# Mutating a minibinder against a GYD domain protein

The target, a GYD domain-containing protein from the Terrabacteria group: MPIYLMLTTLTGKGVQTLKSNPGRLREVNRDVEELGAHVLHQWASLGAYDFVNVVEAPDDLTIARVSVALGARGSAKIESLPLVEVDALLQSLEG

The starting binder, 79 residues long: SEEEYEADLESNMEYAKKQLKRIDNLEKEGKITKKDRRELVEKVLAALGPVVEEFRENNFKGYDAALKEYKALIKKYLN

Predicted structure:
């Protein structure tokens, strides 16, 4: 199943929501699962992004639906990167 | 404050444009259908609407410009 890197930047509203209701993150993770994506790994990050998630999903449509649904709340901006195993890439270049 | 709302609007507009471009590219690449594209585009634009409406509700002076840009996005992506 395809793997994606999801990079999250919280808006000012998102920071306030997380501070006042830390359990909101668990609700968000549940919403992601209901849309058909599975969070394999999740970290809070230091620097340009606030959260980093490694996510398993059947296709790009599922990831697009997750990204739009989460962004629609005004709390987060999502960048999504499809990931390819390095060995798979090297095999495709070698023929 | 009005300055915070203006920054929030600008950020939301930039993000919405980025999402809409990505959604269009997914359809052009054959990864989603025209129906899927329309559904996602509508959701992105519906989320942006309340941000623009806050300017009208608070009588902020940037409302006319914000509304014009919002309508332009609707025309471009939902024509």
């Amino acid at each position: 199943m395809p793997i994606y890197l999801m990079l999250t930047t919280l808006t000012g509203k998102g920071v306030q929501t997380l501070k006042s209701n830390p359990g909101r993150l668990r609700e968000v993770n549940r919403d992601v699962e209901e849309l058909g994506a599975h969070v394999l790994h999740q970290w809070a990050s230091l620097g340009a992004y606030d959260f980093v998630n490694v996510v398993e999903a059947p296709d790009d449509l599922t990831i697009a639906r997750v990204s739009v649904a989460l962004g629609a709340r005004g709390s987060a901006k999502i960048e999504s990167l499809p990931l390819v195993e390095v060995d798979a890439l090297l095999q495709s270049l070698e023929g | 404050s009005e300055e915070e709302y203006e920054a929030d609007l600008e950020s939301n507009m930039e993000y919405a444009k980025k999402q809409l471009k990505r959604i269009d590219n997914l359809e052009k690449e054959g990864k989603i259908t025209k129906k899927d594209r329309r559904e996602l585009v509508e959701k992105v634009l519906a989320a942006l609407g309340p941000v623009v409406e806050e300017f009208r509700e608070n009588n902020f002076k940037g409302y006319d410009a914000a509304l014009k840009e919002y309508k332009a996005l609707i025309k471009k992506y939902l024509n």

The site spans a target helix (D60 to A72), a strand (A76 to S80) and the region around T11. The binder meets it with two helices and their connecting loop. However believable, all structures and binding effects here are computed, not measured. Each variant is built on and compared with the baseline, the best design so far.

## The two binder helices

Problem: Describe how the Q19T variant binds compared with the baseline.

Solution: It is predicted to bind far more weakly. Binder Q19, in helix 1, only grazes target S67 and V68, which hardly explains the loss. Threonine's shorter, branched side chain may suit the helix poorly.

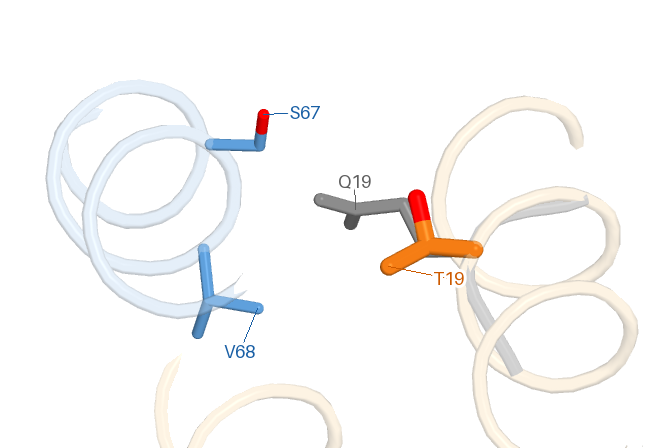
Q19T near target S67 and V68, with the old side chain gray, the new one orange and target residues blue. These views use one predicted model apiece and draw its polar contacts as dashes; the discussion ignores those that don't recur across predictions.

Problem: Is the E39S and L40Q variant expected to keep, gain or lose binding?

Solution: It is likely to lose heavily. In binder helix 2, E39 forms a salt bridge with target R65, while L40 rests against A64, R65 and V68. Removing the charge or making the leucine polar could each be responsible.

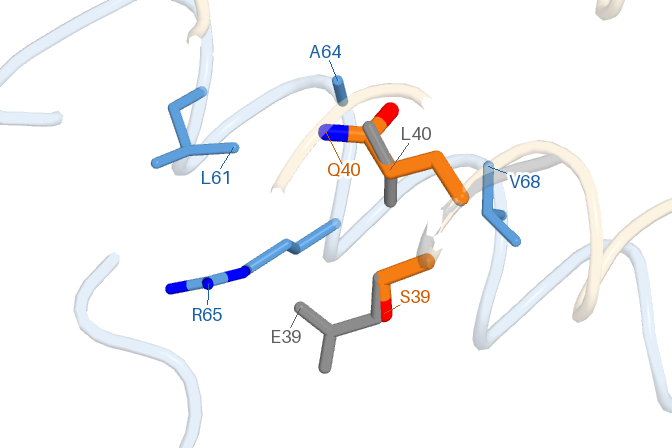
E39S and L40Q overlaid on the baseline pose, near target A64, R65 and V68.

Problem: Does the Y15N and I23V variant hold the target more tightly?

Solution: Seemingly not; its predicted grip loosens sharply. Both sit in binder helix 1, where Y15 lies against target K77 and hydrogen-bonds to the I78 backbone, and I23 just brushes V68. Asparagine probably lacks tyrosine's reach, though I23V may contribute.

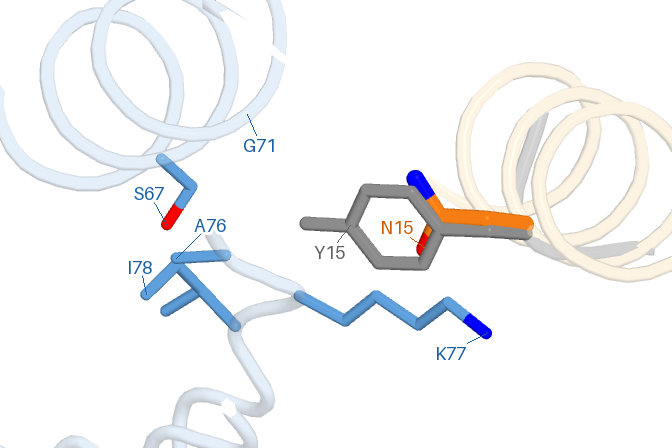
Y15N overlaid on the baseline pose, near target K77 and I78.

Problem: Rate S11R with A47D as positive, negative or null for affinity.

Solution: Strongly negative, by prediction. Binder S11, in helix 1, hydrogen-bonds to target K77, which could repel arginine. Binder A47, in helix 2, touches target A72, a nonpolar neighbour ill suited to aspartate. Either mismatch might suffice.

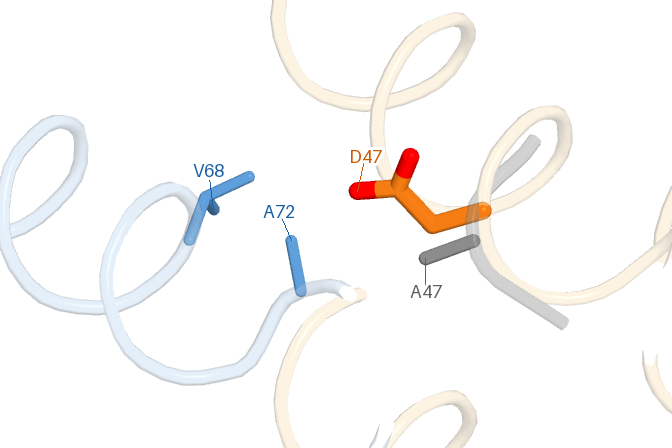
A47D near target V68 and A72.

## The target strand and the binder loop

Problem: What's the likely effect of Y15V with I32L?

Solution: A large predicted loss in binding. Valine at binder position 15 cannot make tyrosine's side-chain hydrogen bond to target I78. Leucine also reshapes loop residue I32, which leans on target L61, so the cause stays uncertain.

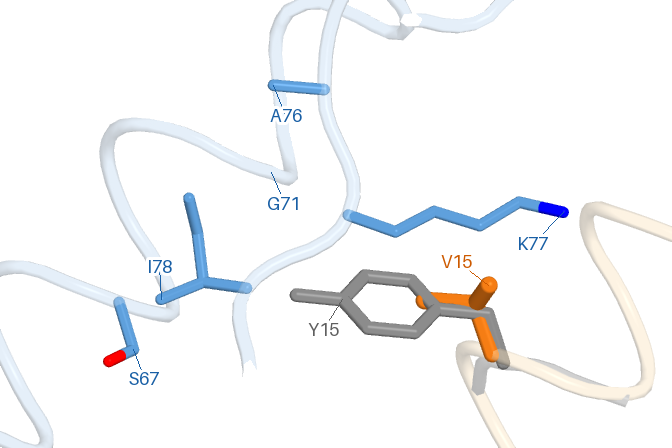
Y15V overlaid on the baseline pose, near target K77 and I78.

Problem: Describe how the Y15E and I32Y variant binds relative to the baseline.

Solution: Its modelled binding is much weaker. Glutamate might attract target K77, but it gives up the ring lying against that residue. Tyrosine in the binder loop could also crowd target L61.

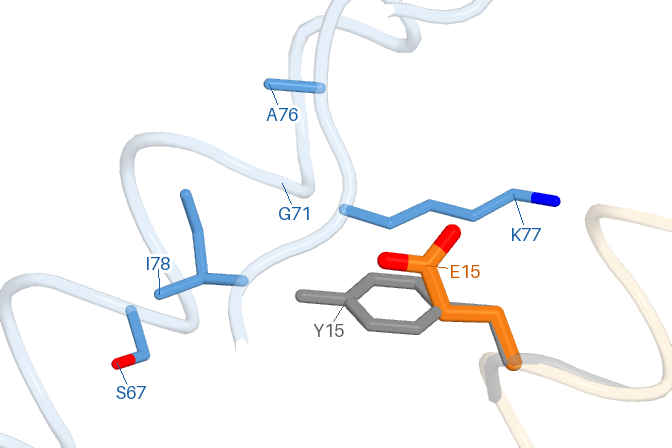
Y15E overlaid on the baseline pose, beside target A76, K77 and I78.

## The edges of the site

Problem: Should N12Q with D36E keep, gain or lose binding?

Solution: A gain is predicted, and this variant becomes the baseline. In binder helix 1, N12 has no lasting target contact, whereas the longer Q12 reaches target T11. Binder D8 now also touches T11 and hydrogen-bonds to the G12 backbone. In helix 2, E36 keeps the contact with target L61 but drops D36's salt bridge to R65. The new contacts may outweigh that loss, though neither mutation is tested alone.

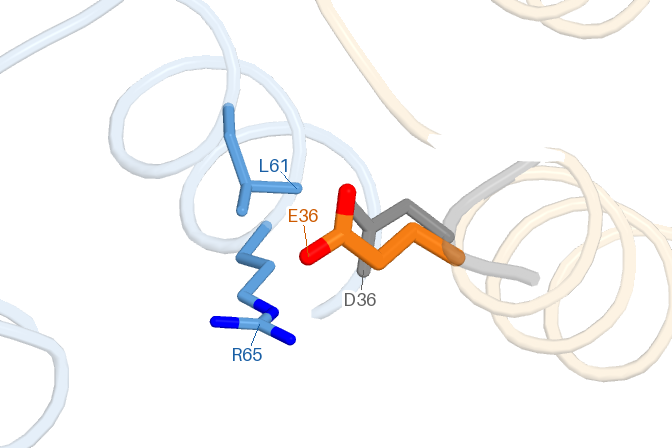
D36E near target L61 and R65.

Problem: Does the S11E and A16S variant grip the target more tightly?

Solution: Seemingly yes, by prediction, and both mutations carry forward. Where binder S11 hydrogen-bonds to target K77, E11 forms a salt bridge, lies against T11 and K77, and hydrogen-bonds to the G12 backbone. Binder D8 gives up T11 and G12, while Q12 moves from T11 to G74, hydrogen-bonding to its backbone. Position 16, also in helix 1, has no consistent target contact either way. Charge pairing is a plausible explanation, but A16S cannot be ruled out.

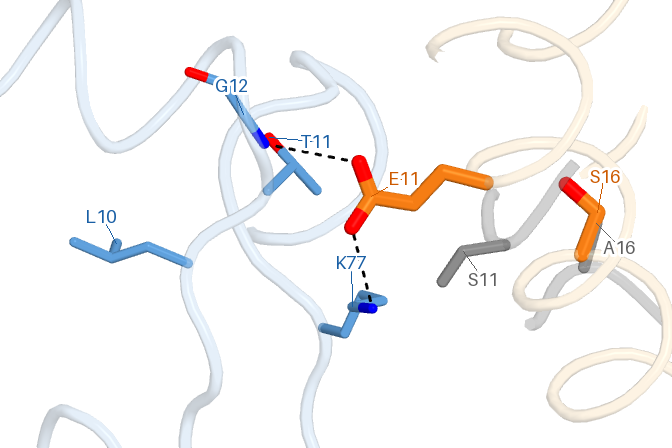
S11E and A16S, with target T11, G12 and K77.

Problem: Rate I32L with E39K as positive, negative or null for affinity.

Solution: Very negative, most likely, with no reliable bound structure predicted. Lysine replaces the binder's acidic partner for target R65 with a like charge, suggesting repulsion. The altered loop contact with target L61 may matter too, since I32L is never tried alone.

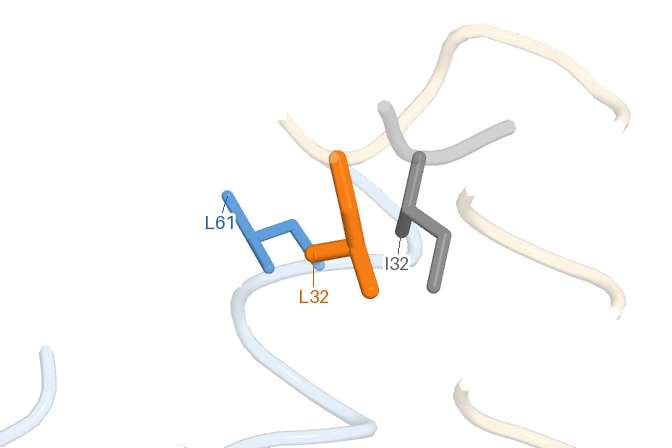
I32L beside target L61.

Problem: What's the likely effect of D8S?

Solution: A steep fall in predicted binding. In this baseline, binder D8 only skims target K13, so direct contacts explain little. Its negative charge may help attract that lysine from a distance.

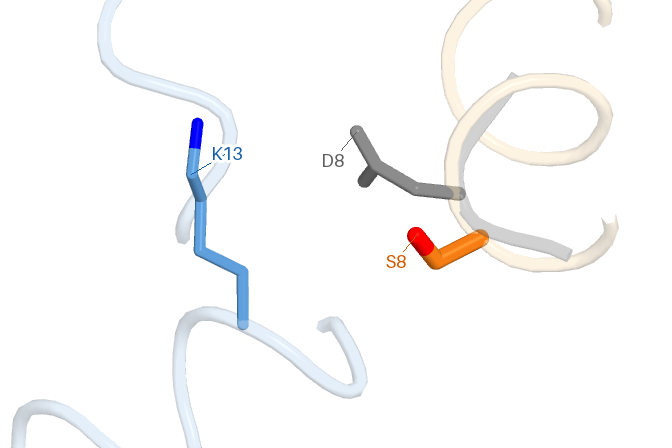
D8S overlaid on the baseline pose, near target K13.

Problem: Describe how the E36H and E39N variant binds compared with the baseline.

Solution: It is expected to bind far more weakly. Binder E36 touches target L61, and E39 pairs with R65. Losing two acids near that arginine plausibly hurts, although their shares cannot be separated.

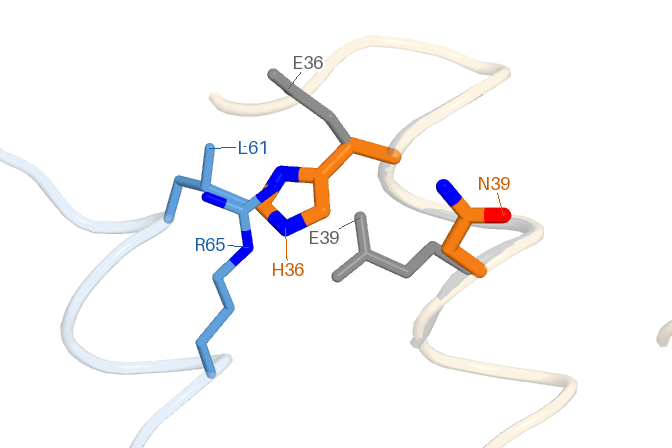
E36H and E39N overlaid on the baseline pose, near target L61 and R65.

## The target helix and its neighbouring strand

Problem: Is the V44R variant expected to keep, gain or lose binding?

Solution: A major loss is predicted. Binder V44, in helix 2, sits against target V68. A long, charged arginine probably fits poorly into this contact between small hydrophobic side chains.

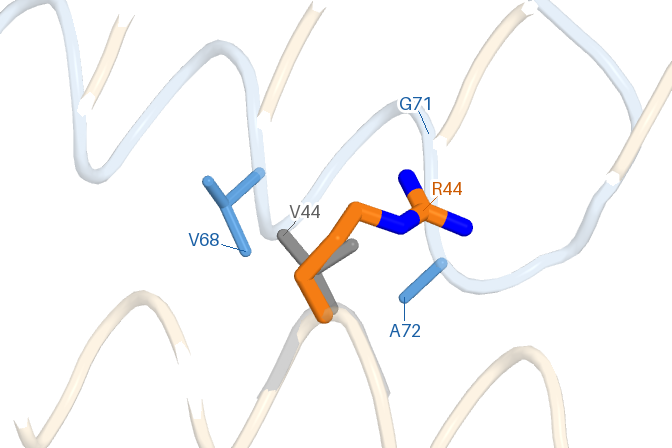
V44R overlaid on the baseline pose, near target V68, G71 and A72.

Problem: Does Y15E alone tighten the hold on the target?

Solution: Seemingly not; the modelled hold is much looser. This variant isolates binder position 15. Any attraction between glutamate and target K77 apparently cannot replace tyrosine's ring contact and its hydrogen bond to the I78 backbone.

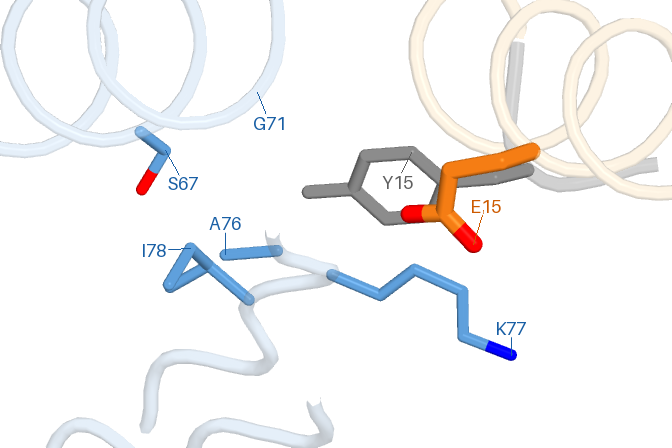
The single mutation Y15E overlaid on the baseline pose, near target K77 and I78.

Problem: Rate L26R as positive, negative or null for affinity.

Solution: Markedly negative, by prediction. Binder L26, in helix 1, rests against target D60. Arginine could in principle pair with that aspartate, but binder K31 already does, and leucine's compact, nonpolar shape may matter more.

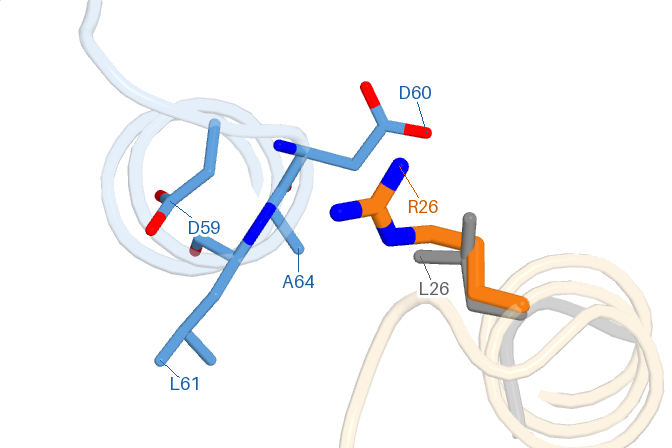
L26R overlaid on the baseline pose, near target D60, L61 and A64.

Problem: What's the likely effect of Q19R?

Solution: Probably a large loss, with no dependable complex modelled. The faint contacts of binder Q19 with target S67 and V68 again offer little explanation. Since both threonine and arginine fare badly, this spot may favor glutamine's particular size and neutral, unbranched stem.

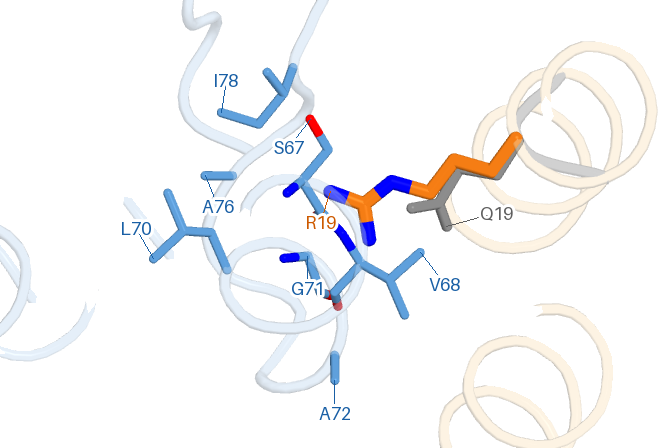
Q19R overlaid on the baseline pose, near target S67, V68 and I78.

Problem: Describe how the R22W variant binds compared with the baseline.

Solution: It is predicted to bind more tightly and becomes the baseline. In binder helix 1, R22 scarcely reaches target S80, while W22 lies against I63, A64, S67 and S80. Its broad ring presumably covers this uncharged surface between helix and strand better than arginine does. Elsewhere, binder Y15 adds contact with I78, Q12 returns to T11 and D8 regains its hydrogen bond to G12. Binder E11 loses its T11 and G12 contacts and its packing against K77, but keeps the salt bridge.

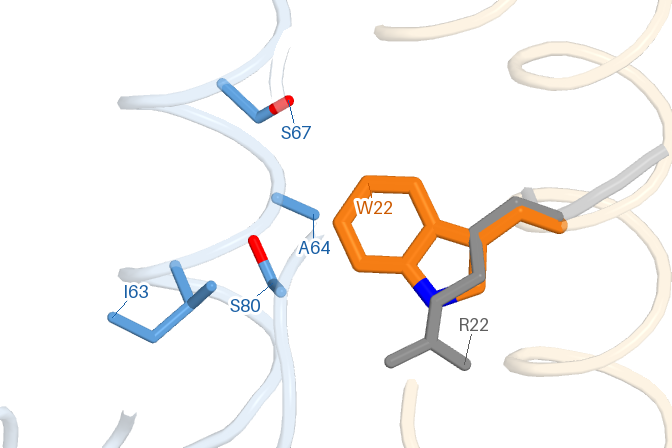
R22W with target I63, A64, S67 and S80.

## The whole interface

The best design overall carries S11E, N12Q, A16S, R22W and D36E. It is predicted to bind far better than the start, with a confidently modelled interface.

Its sequence: SEEEYEADLEEQMEYSKKQLKWIDNLEKEGKITKKERRELVEKVLAALGPVVEEFRENNFKGYDAALKEYKALIKKYLN

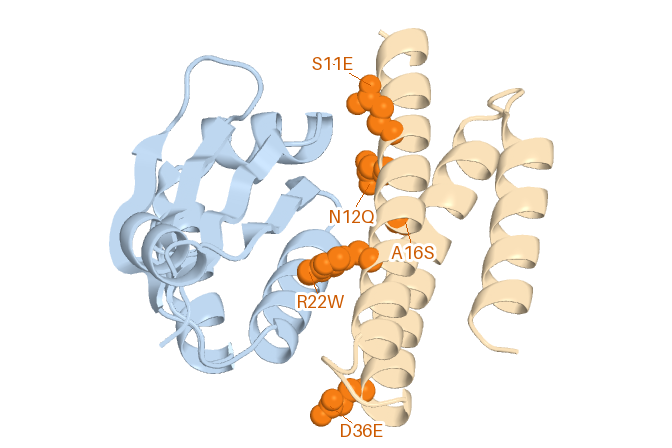
The final complex, with the target pale blue, the binder pale orange and side chains that differ from the start as orange spheres.

The predictions favor aromatic side chains at two binder positions: Y15 against target K77 and I78, and W22 across I63, A64, S67 and S80. Along the target helix, they favor keeping hydrophobic contacts: L26 on D60, I32 on L61, L40 and V44 on V68, and small A47 on A72.

Around this core, the favored design pairs opposite charges, with binder E11 at target K77, E39 at R65 and K31 at D60. Binder D8 and Q12 meet the T11 region, and E36 touches L61. The evidence for positions 11, 12, 32, 36, 39, 40 and 47 comes only from paired mutations, and K31 is untested.

The predictions argue against arginine at binder positions 19, 26 and 44, against trading away Y15, and, less certainly, against positive charges facing target K77 or R65. They also favor leaving D8 and Q19 in place, because even a lightly touching residue can be costly to change.